# Shaping an antibody against the ASC pyrin domain

The target was the pyrin domain of human apoptosis-associated speck-like protein containing a CARD (ASC): MGRARDAILDALENLTAEELKKFKLKLLSVPLREGYGRIPRGALLSMDALDLTDKLVSFYLETYGAELTANVLRDMGLQEMAGQLQAATHQ

The starting antibody Fv, numbered sequentially along each chain, was: VH: QITLKESGPTLVKPTQTLTLTCTFSGFSDDSDVMQISWIRQPPGKALEWLASIWYDDDKKYNPSLKSRLTVTKDTSKNQVVLTMTNMDPVDTATYYCARTRHLIMDYWGQGTLVTVSS VL: DIQMTQSPSSLSTSVGDRVTITCRASQDISKHLAWYQQKPGKAPKLLIYDTSILQSGVASRFSGSGSGTDFTFTISSLQPEDVATYFCQQYLLLPPTFGQGTKLEIK

Folding the sequences together gives this model.
């Protein structure tokens, strides 16, 4: 059993600093399902991979948090990493 | 300790407007989204979501009741206020406020029974 | 609106028994389902979210499973303090909606 939180963290920890910055910027504009709130820009910019993982889970819960993370990675062209994340959280 | 408490009238006459206040405390994390929801439960019946208000003042209402509901917040007082117009006996219920993580209610107030009768 | 239908409406069983409650959604809700416990005269308490994730502080005898439209809530060994009404809730789409509840009693 892979936990969604651990899968998100693994993906984000494998990003370079430049990729993590791009991830945060794309997260600010990614389409959200109705009823979800967007993480404030000010909170987001200073986060490392661990902080960001915790925030994604607290804001979006595990299932949607993983889906959203994969969507952003895919938008960045990181298809293999997005697929690995989705496979790890598939249940 | 996160706590929420509902306050307001317990008896309302038909056609009157109900105003309920949710006072909360123990919100400890500035990065957590303050989301408060109002939910009601008629005696012996299912819970019904009424409205939610998000940290950025975004508001969502149950479509079946939207014309009758208004939710507002006063951050300086840690309060959220629900207003429901044109009350009817079928609106008799226990009304709860709850802290919300995307529409799941992880902390609830004790609830307040509102009876609507002549 | 997505309708949530629980089964059974009530259940009477013995301390130590395995309890199973089901919840069916009128359309695919993926894993966006929560379970609540409500004791008489008290507010609901969140037990499980995202189908199977236990809320912090919830006893390990509670579990959930399912996906799509069919979901199951299980108490592995019923305790006296588990006497309550249990509700499922979907949160895939607005409005979030609740099952009618299952009243659990001890024989």
């Amino acid at each position: 059993m892979g936990r969604a939180r651990d899968a998100i963290l693994d993906a984000l920890e494998n990003l370079t600093a430049e990729e993590l910055k791009k991830f945060k910027l794309k997260l600010l504009s990614v389409p959200l399902r109705e009823g979800y709130g967007r993480i404030p820009r000010g909170a987001l910019l200073s986060m490392d991979a661990l902080d960001l993982t915790d925030k994604l889970v607290s804001f979006y819960l595990e299932t949607y948090g993983a889906e959203l993370t994969a969507n952003v990675l895919r938008d960045m062209g990181l298809q293999e990493m997005a697929g690995q994340l989705q496979a790890a959280t598939h249940q | 300790q996160i706590t929420l408490k509902e306050s307001g009238p317990t008896l309302v006459k038909p056609t009157q407007t109900l105003t309920l206040t949710c006072t909360f405390s123990g919100f400890s994390d500035d990065s957590d989204v303050m989301q408060i929801s109002w939910i009601r439960q008629p005696p012996g019946k299912a819970l019904e979501w009424l409205a939610s208000i998000w940290y950025d003042d975004d508001k969502k209402y149950n479509p079946s009741l939207k014309s009758r509901l208004t939710v507002t917040k006063d951050t300086s007082k840690n309060q959220v206020v629900l207003t429901m117009t044109n009350m009817d006996p079928v609106d008799t219920a226990t009304y709860y406020c709850a802290r919300t993580r995307h529409l799941i209610m992880d902390y609830w107030g004790q609830g307040t029974l509102v009876t609507v009768s002549s | 609106d997505i309708q949530m239908t629980q089964s059974p409406s009530s259940l009477s069983t013995s301390v130590g028994d395995r309890v199973t409650i089901t919840c069916r959604a009128s359309q695919d809700i993926s894993k966006h389902l929560a379970w609540y416990q409500q004791k008489p005269g008290k507010a609901p308490k969140l037990l499980i979210y995202d189908t199977s994730i236990l809320q912090s502080g919830v006893a390990s005898r509670f579990s959930g499973s399912g996906s799509g439209t069919d979901f199951t809530f299980t108490i592995s060994s019923l305790q006296p303090e588990d006497v309550a009404t249990y509700f499922c809730q979907q949160y895939l789409l607005l409005p979030p909606t609740f099952g009618q509840g299952t009243k659990l009693e001890i024989k």

Every structure and change in binding described here was predicted by computation, and none was measured.

## The CDR1 and CDR2 loops

The first variant was heavy Val33Gly + heavy Lys60Tyr + light His32Phe. The valine had rested on target Phe59, the lysine had grazed Glu34, and the histidine had hydrogen-bonded to Arg33 while lying against Thr63 and Tyr64. Predicted affinity hardly moved. The tyrosine covered target Glu34 and Gly35, but the Arg33 bond disappeared and glycine scarcely reached Phe59, so gains and losses may have cancelled.

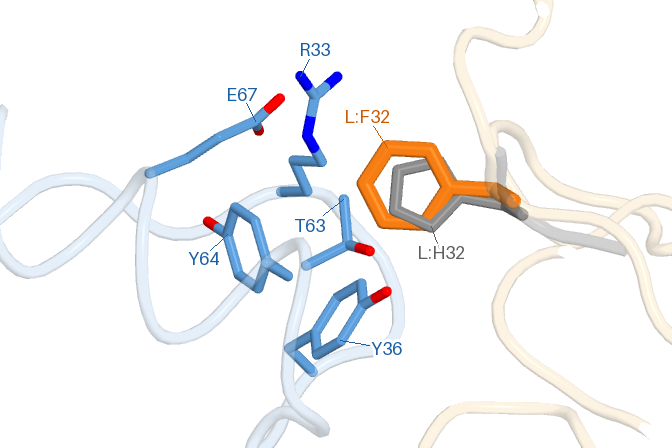
Light His32Phe near target Arg33, Thr63 and Tyr64, with the old side chain gray, the new one orange and target residues blue. Only one of the repeated predictions is pictured each time, with dashes for its possible hydrogen bonds; some don't hold up in repeat predictions, and the text doesn't count them.

Next came heavy Asp30Ser + Gln35Val + Lys60Arg, where only the lysine had touched the target, lightly at Glu34. The set was predicted to be neutral. Arginine merely brushed target Glu34 through Tyr36, and the other two positions still made no lasting contact.

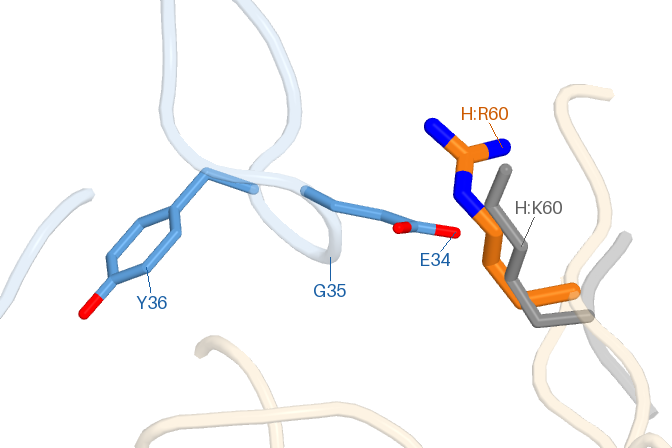
Heavy Lys60Arg beside target Glu34, Gly35 and Tyr36.

Heavy Lys60Tyr + light His32Phe revisited the contacts with target Glu34 and with Arg33, Thr63 and Tyr64, this time leaving heavy Val33 alone. The modelled interface was about as good as the start, which remained the incumbent. Both new rings lay against the target, but light Tyr91 and Leu92 lost their contacts, perhaps offsetting that packing.

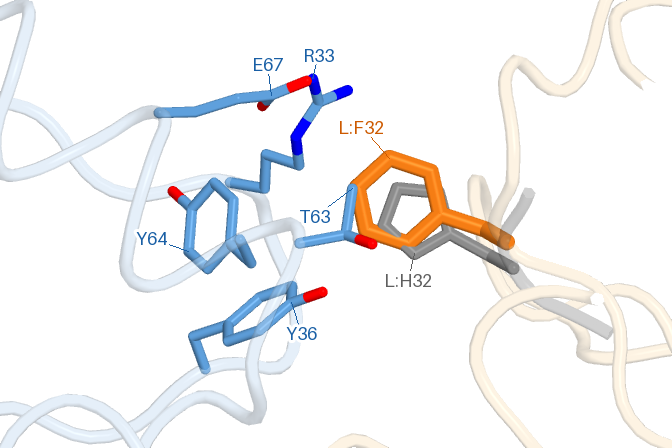
Light His32Phe among target Arg33, Thr63, Tyr64 and Glu67.

In light Asp50Val + Ile53Leu + Leu92Glu, the aspartate had hydrogen-bonded to target Thr63 and the backbone of Glu62 and Thr63. The isoleucine had leaned on Glu62, and the leucine on Arg33. Predicted affinity was far lower, and no reliable pose emerged. Valine cannot make the aspartate's side-chain hydrogen bonds, a plausible cause, though that edit was not isolated.

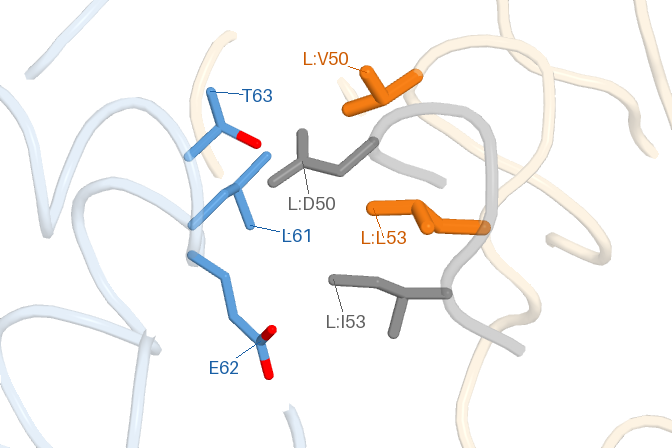
Light Asp50Val + Ile53Leu beside target Leu61, Glu62 and Thr63.

## CDR-H3 and its neighbours

The next variant was heavy Tyr55Trp + heavy His102Ala + light Tyr91Phe. Heavy Tyr55 had bonded to the backbone of target Arg38 and touched Pro40, the histidine had bonded to the Gly35 backbone and touched Tyr36, and light Tyr91 had rested on Leu61. This was a better predicted binder and became the incumbent.

Both hydrogen bonds were gone, yet alanine nestled against target Tyr36, Tyr60 and Leu61. The new rings kept their packing partners, and heavy Asp32 gained a salt bridge to target Lys55. A small side chain may have let CDR-H3 settle closer, although the three edits shared the credit.

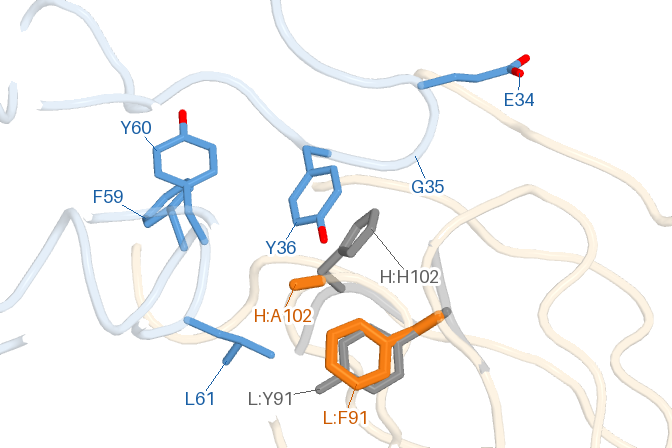
Heavy His102Ala + light Tyr91Phe near target Tyr36, Tyr60 and Leu61.

On that background, heavy Ser31Asp + Ala102His replaced a serine with no steady partner and the alanine touching target Tyr36, Tyr60 and Leu61. The modelled interface deteriorated sharply. Histidine bonded to target Tyr36 but missed Tyr60, while other binder residues lost packing on Pro40, Gly35 and Arg33. Its bulk may have displaced the surrounding loops.

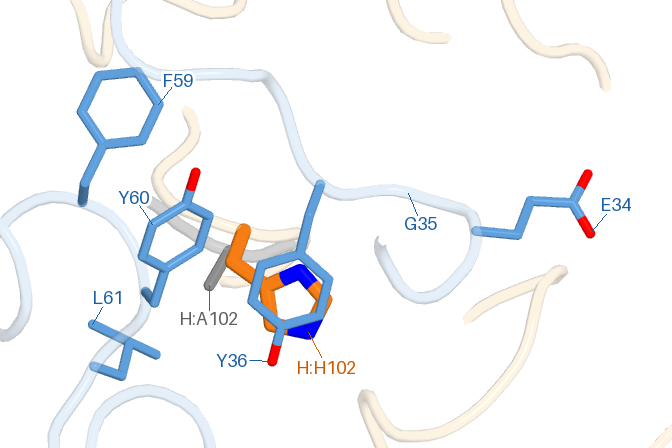
Heavy Ala102His among target Gly35, Tyr36, Tyr60 and Leu61.

Heavy Val33Gly + heavy Lys60Tyr + light Ser52Asp followed. In the incumbent, only the lysine had a steady partner, forming a salt bridge with target Glu34. Predicted affinity was essentially unchanged. Tyrosine lay over target Glu34 and Gly35, and heavy Trp54 engaged Gly35 through Gly37, possibly compensating for lost salt bridges to Glu34 and Lys55.

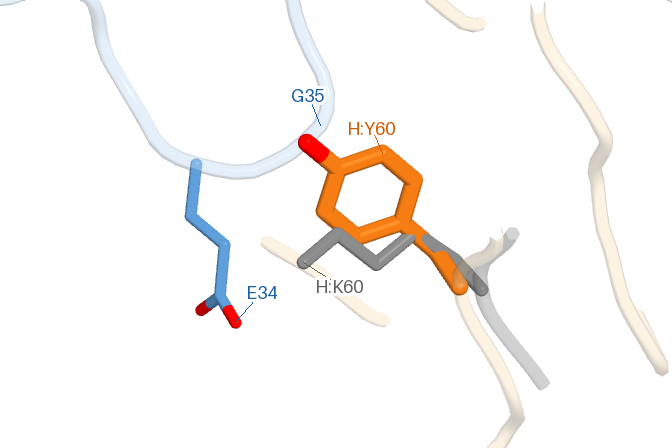
Heavy Lys60Tyr beside target Glu34 and Gly35.

Heavy Asp29Phe + Asp32Glu + Ala102Leu altered, respectively, an uninvolved residue, the bridge to target Lys55, and the contact with target Tyr36, Tyr60 and Leu61. It was predicted to destabilize the complex severely, and the binder could not be placed with confidence. Crowding at heavy position 102 was one possible explanation.

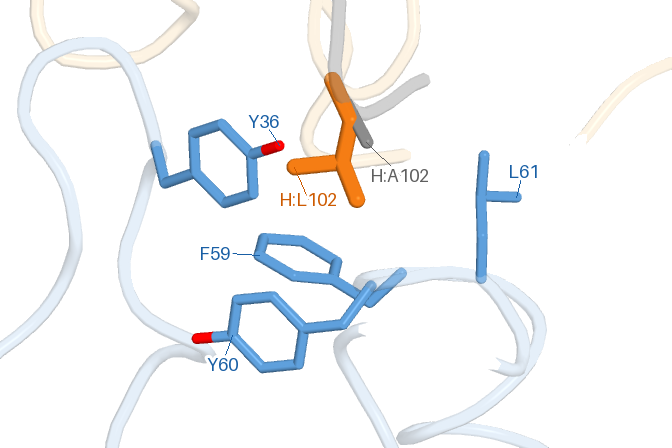
Heavy Ala102Leu near target Tyr36, Phe59, Tyr60 and Leu61.

With heavy Lys60Tyr + light Gln55Glu, the lysine bridging to target Glu34 changed alongside a glutamine without steady contacts. The pair was predicted to be neutral. Tyrosine touched target Gly35, the glutamate found no partner, and contacts with target Lys55 shifted among CDR-H1 residues, suggesting an even trade.

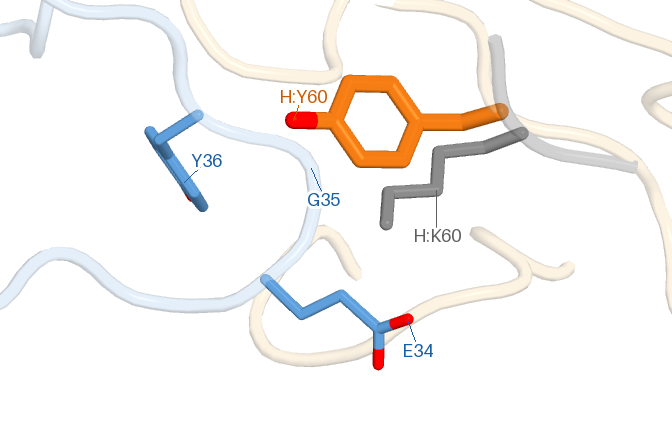
Heavy Lys60Tyr near target Glu34, Gly35 and Tyr36.

Heavy Ser31Thr + Ala102His again changed the unengaged serine and the alanine against target Tyr36, Tyr60 and Leu61. The result was a much poorer predicted binder. Histidine bonded to target Gly35 and Tyr36 but packed on neither Tyr60 nor Leu61. Having now fared badly beside two different edits, it was the likely culprit: its hydrogen bonds apparently could not replace alanine's close fit.

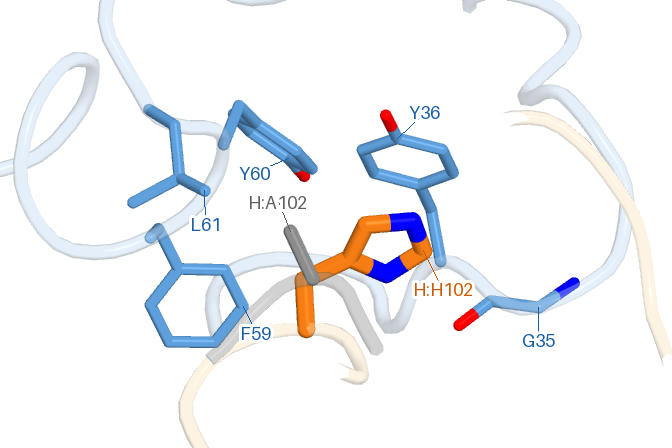
Heavy Ala102His beside target Gly35, Tyr36, Tyr60 and Leu61.

## Around target Arg33 and Glu34

Then came heavy Ser31Thr + heavy Lys60Tyr + light His32Phe. The serine had lacked a partner, the lysine had paired with target Glu34, and the histidine had bonded to Arg33 and touched Thr63 and Tyr64. Predicted affinity was slightly higher, making this the incumbent.

Threonine made a backbone hydrogen bond to target Lys55, tyrosine covered Glu34 and Gly35, and phenylalanine kept the histidine's packing. Heavy Trp54 also engaged target Gly35 through Gly37. The two aromatic edits had been neutral earlier, so the small gain may have depended on threonine or the changed background.

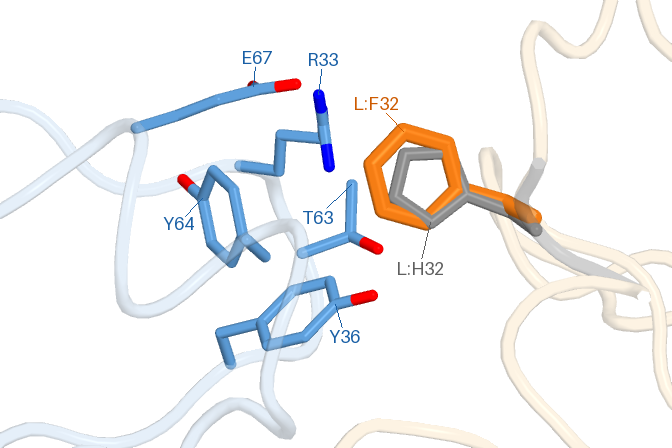
Light His32Phe beside target Arg33, Thr63 and Tyr64.

Light Leu92Trp + Pro96Leu replaced a leucine lying against target Arg33 and a proline without lasting contact. The modelled interface improved, and both edits were carried forward. Tryptophan packed against target Arg33 and added a backbone hydrogen bond, while the new leucine stayed unengaged. A broad aromatic face suits arginine, but replacing proline might also have reshaped the loop.

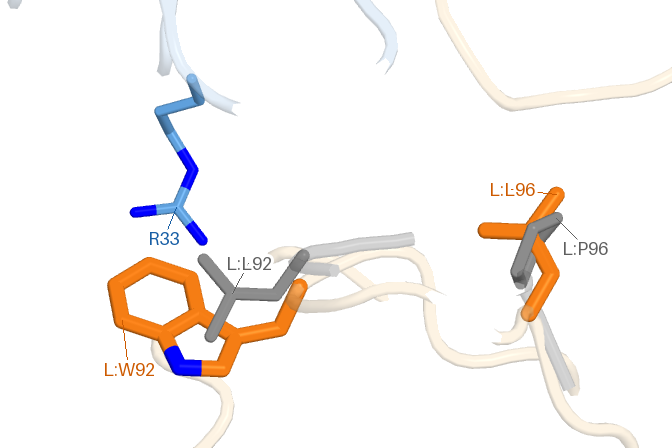
Light Leu92Trp + Pro96Leu with target Arg33.

## Around target Phe59 to Tyr64

In light Lys31Val + Phe91Glu, the lysine had skimmed target Thr63 and the phenylalanine had rested on Leu61. Predicted affinity stayed near the incumbent's. Valine packed against target Thr63, whereas glutamate only grazed Tyr36 and Leu61. New backbone bonds from CDR-H1 to target Lys55 and Ser58 may have balanced the lost ring.

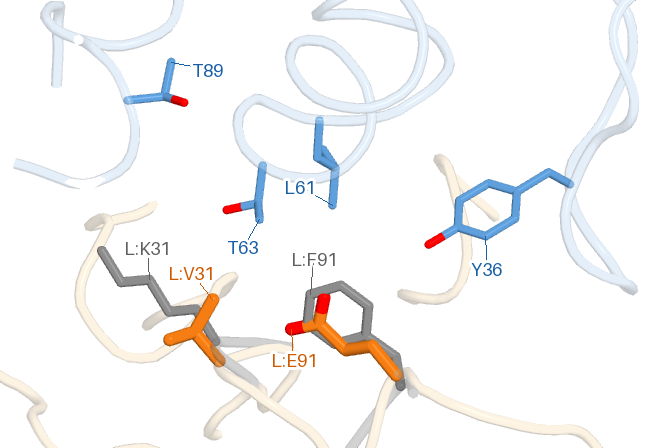
Light Lys31Val + Phe91Glu near target Tyr36, Leu61 and Thr63.

Heavy Val33Gly + light Ser30Asn + light Gln55Glu changed a valine now touching target Pro40 and Phe59, plus two residues without steady partners. This too was predicted to be neutral. Glycine kept only faint contact and asparagine brushed target Gln91. New backbone bonds to target Arg38 and Phe59 perhaps made up for weaker packing and a lost bond to Val57.

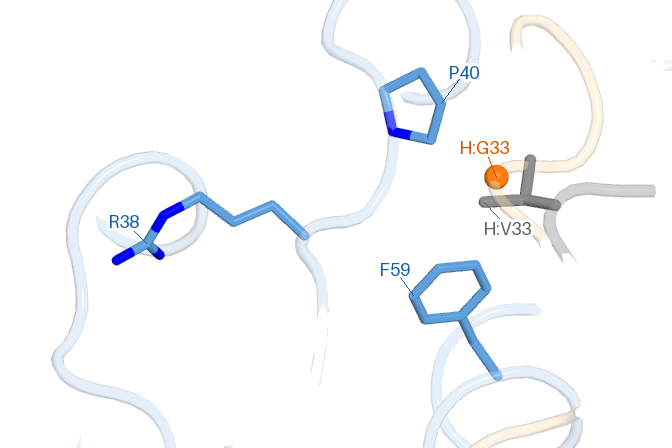
Heavy Val33Gly beside target Arg38, Pro40 and Phe59.

## Along the target loop from Arg33 to Pro40

Heavy Val33Gly + heavy Tyr60Arg + light Phe32Glu replaced that same valine, the ring over target Glu34 and Gly35, and the ring against Thr63 and Tyr64. The combination was predicted to be strongly deleterious. Salt bridges formed to target Glu34 and Arg33, but both rings' packing vanished, and heavy Trp54 lost its Gly35 bond and its hold on Tyr36 and Gly37. Charge pairing seemed a poor substitute here.

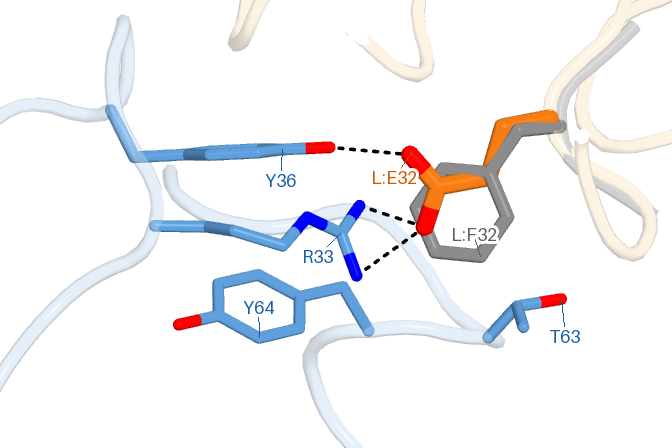
Light Phe32Glu among target Arg33, Tyr36, Thr63 and Tyr64.

In heavy Trp54Asn + Ala102Arg, the tryptophan had bonded to the backbone of target Gly35 and covered Tyr36 and Gly37, while the alanine had met Tyr36, Tyr60 and Leu61. Predicted affinity was much lower, with no trustworthy pose to inspect. Long, charged arginine probably fitted badly in alanine's place, though losing tryptophan could have contributed.

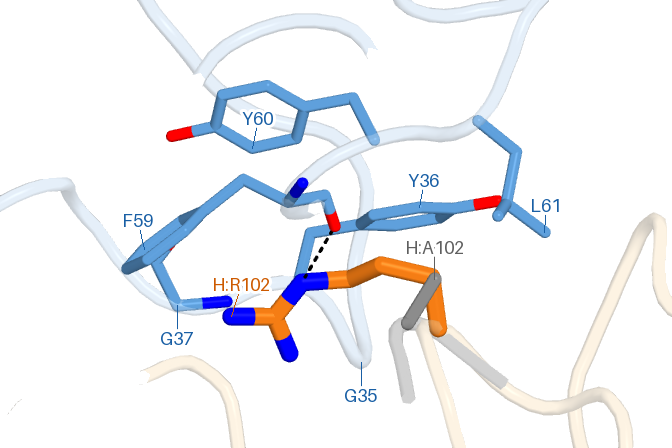
Heavy Ala102Arg near target Tyr36, Tyr60 and Leu61.

Heavy Trp54Gln + heavy Trp55Leu + light Phe32His exchanged the rings contacting target Gly35 through Gly37, Pro40, and Thr63 and Tyr64, respectively. The modelled interface held roughly level, and the incumbent stayed. Glutamine preserved the Gly35 bond and leucine the Pro40 contact, while histidine touched only lightly. Added packing by heavy Thr31 may have compensated.

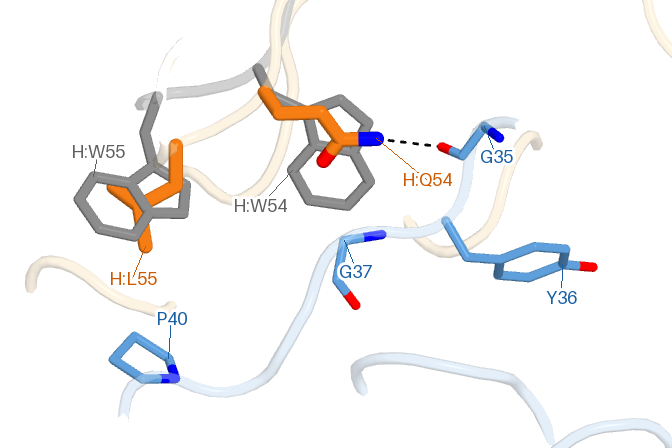
Heavy Trp54Gln + Trp55Leu beside target Gly35, Tyr36, Gly37 and Pro40.

## The whole interface

The best design carried heavy Ser31Thr + Tyr55Trp + Lys60Tyr + His102Ala and light His32Phe + Tyr91Phe + Leu92Trp + Pro96Leu. It was a far better predicted binder than the start, with a confidently modelled interface.

Its sequence was: VH: QITLKESGPTLVKPTQTLTLTCTFSGFSDDTDVMQISWIRQPPGKALEWLASIWWDDDKYYNPSLKSRLTVTKDTSKNQVVLTMTNMDPVDTATYYCARTRALIMDYWGQGTLVTVSS VL: DIQMTQSPSSLSTSVGDRVTITCRASQDISKFLAWYQQKPGKAPKLLIYDTSILQSGVASRFSGSGSGTDFTFTISSLQPEDVATYFCQQFWLLPLTFGQGTKLEIK

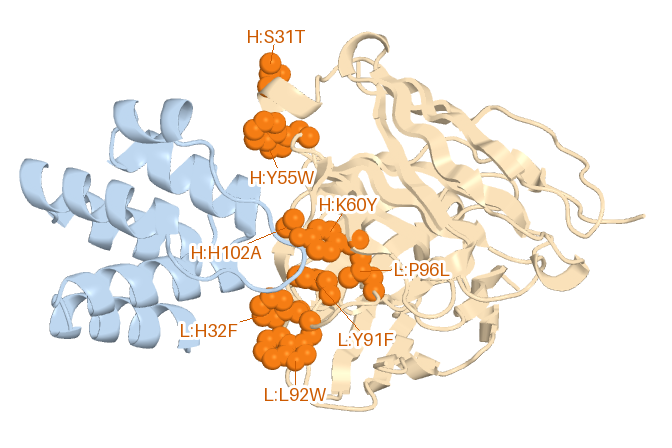
The final complex, with the target pale blue, the binder pale orange and side chains differing from the start as orange spheres.

The predictions most consistently favored a small side chain at heavy 102, against target Tyr36, Tyr60 and Leu61, with heavy Arg101, heavy Ile104 and light Tyr49 also gathered around Leu61. In combination, they favored aromatic rings at heavy 60 over target Glu34 and Gly35, at light 92 against Arg33, and at light 32 against Thr63 and Tyr64. They also supported keeping light Asp50, which hydrogen-bonded to target Glu62 and Thr63 despite the nearby like charge.

Other positions looked more forgiving: a hydrogen-bonding side chain seemed sufficient at heavy 54, as did a hydrophobic one at heavy 55. The changes to avoid, each seen only alongside other edits, were enlarging heavy 102, stripping the polar group from light 50, and trading the rings at heavy 60 and light 32 together for charges.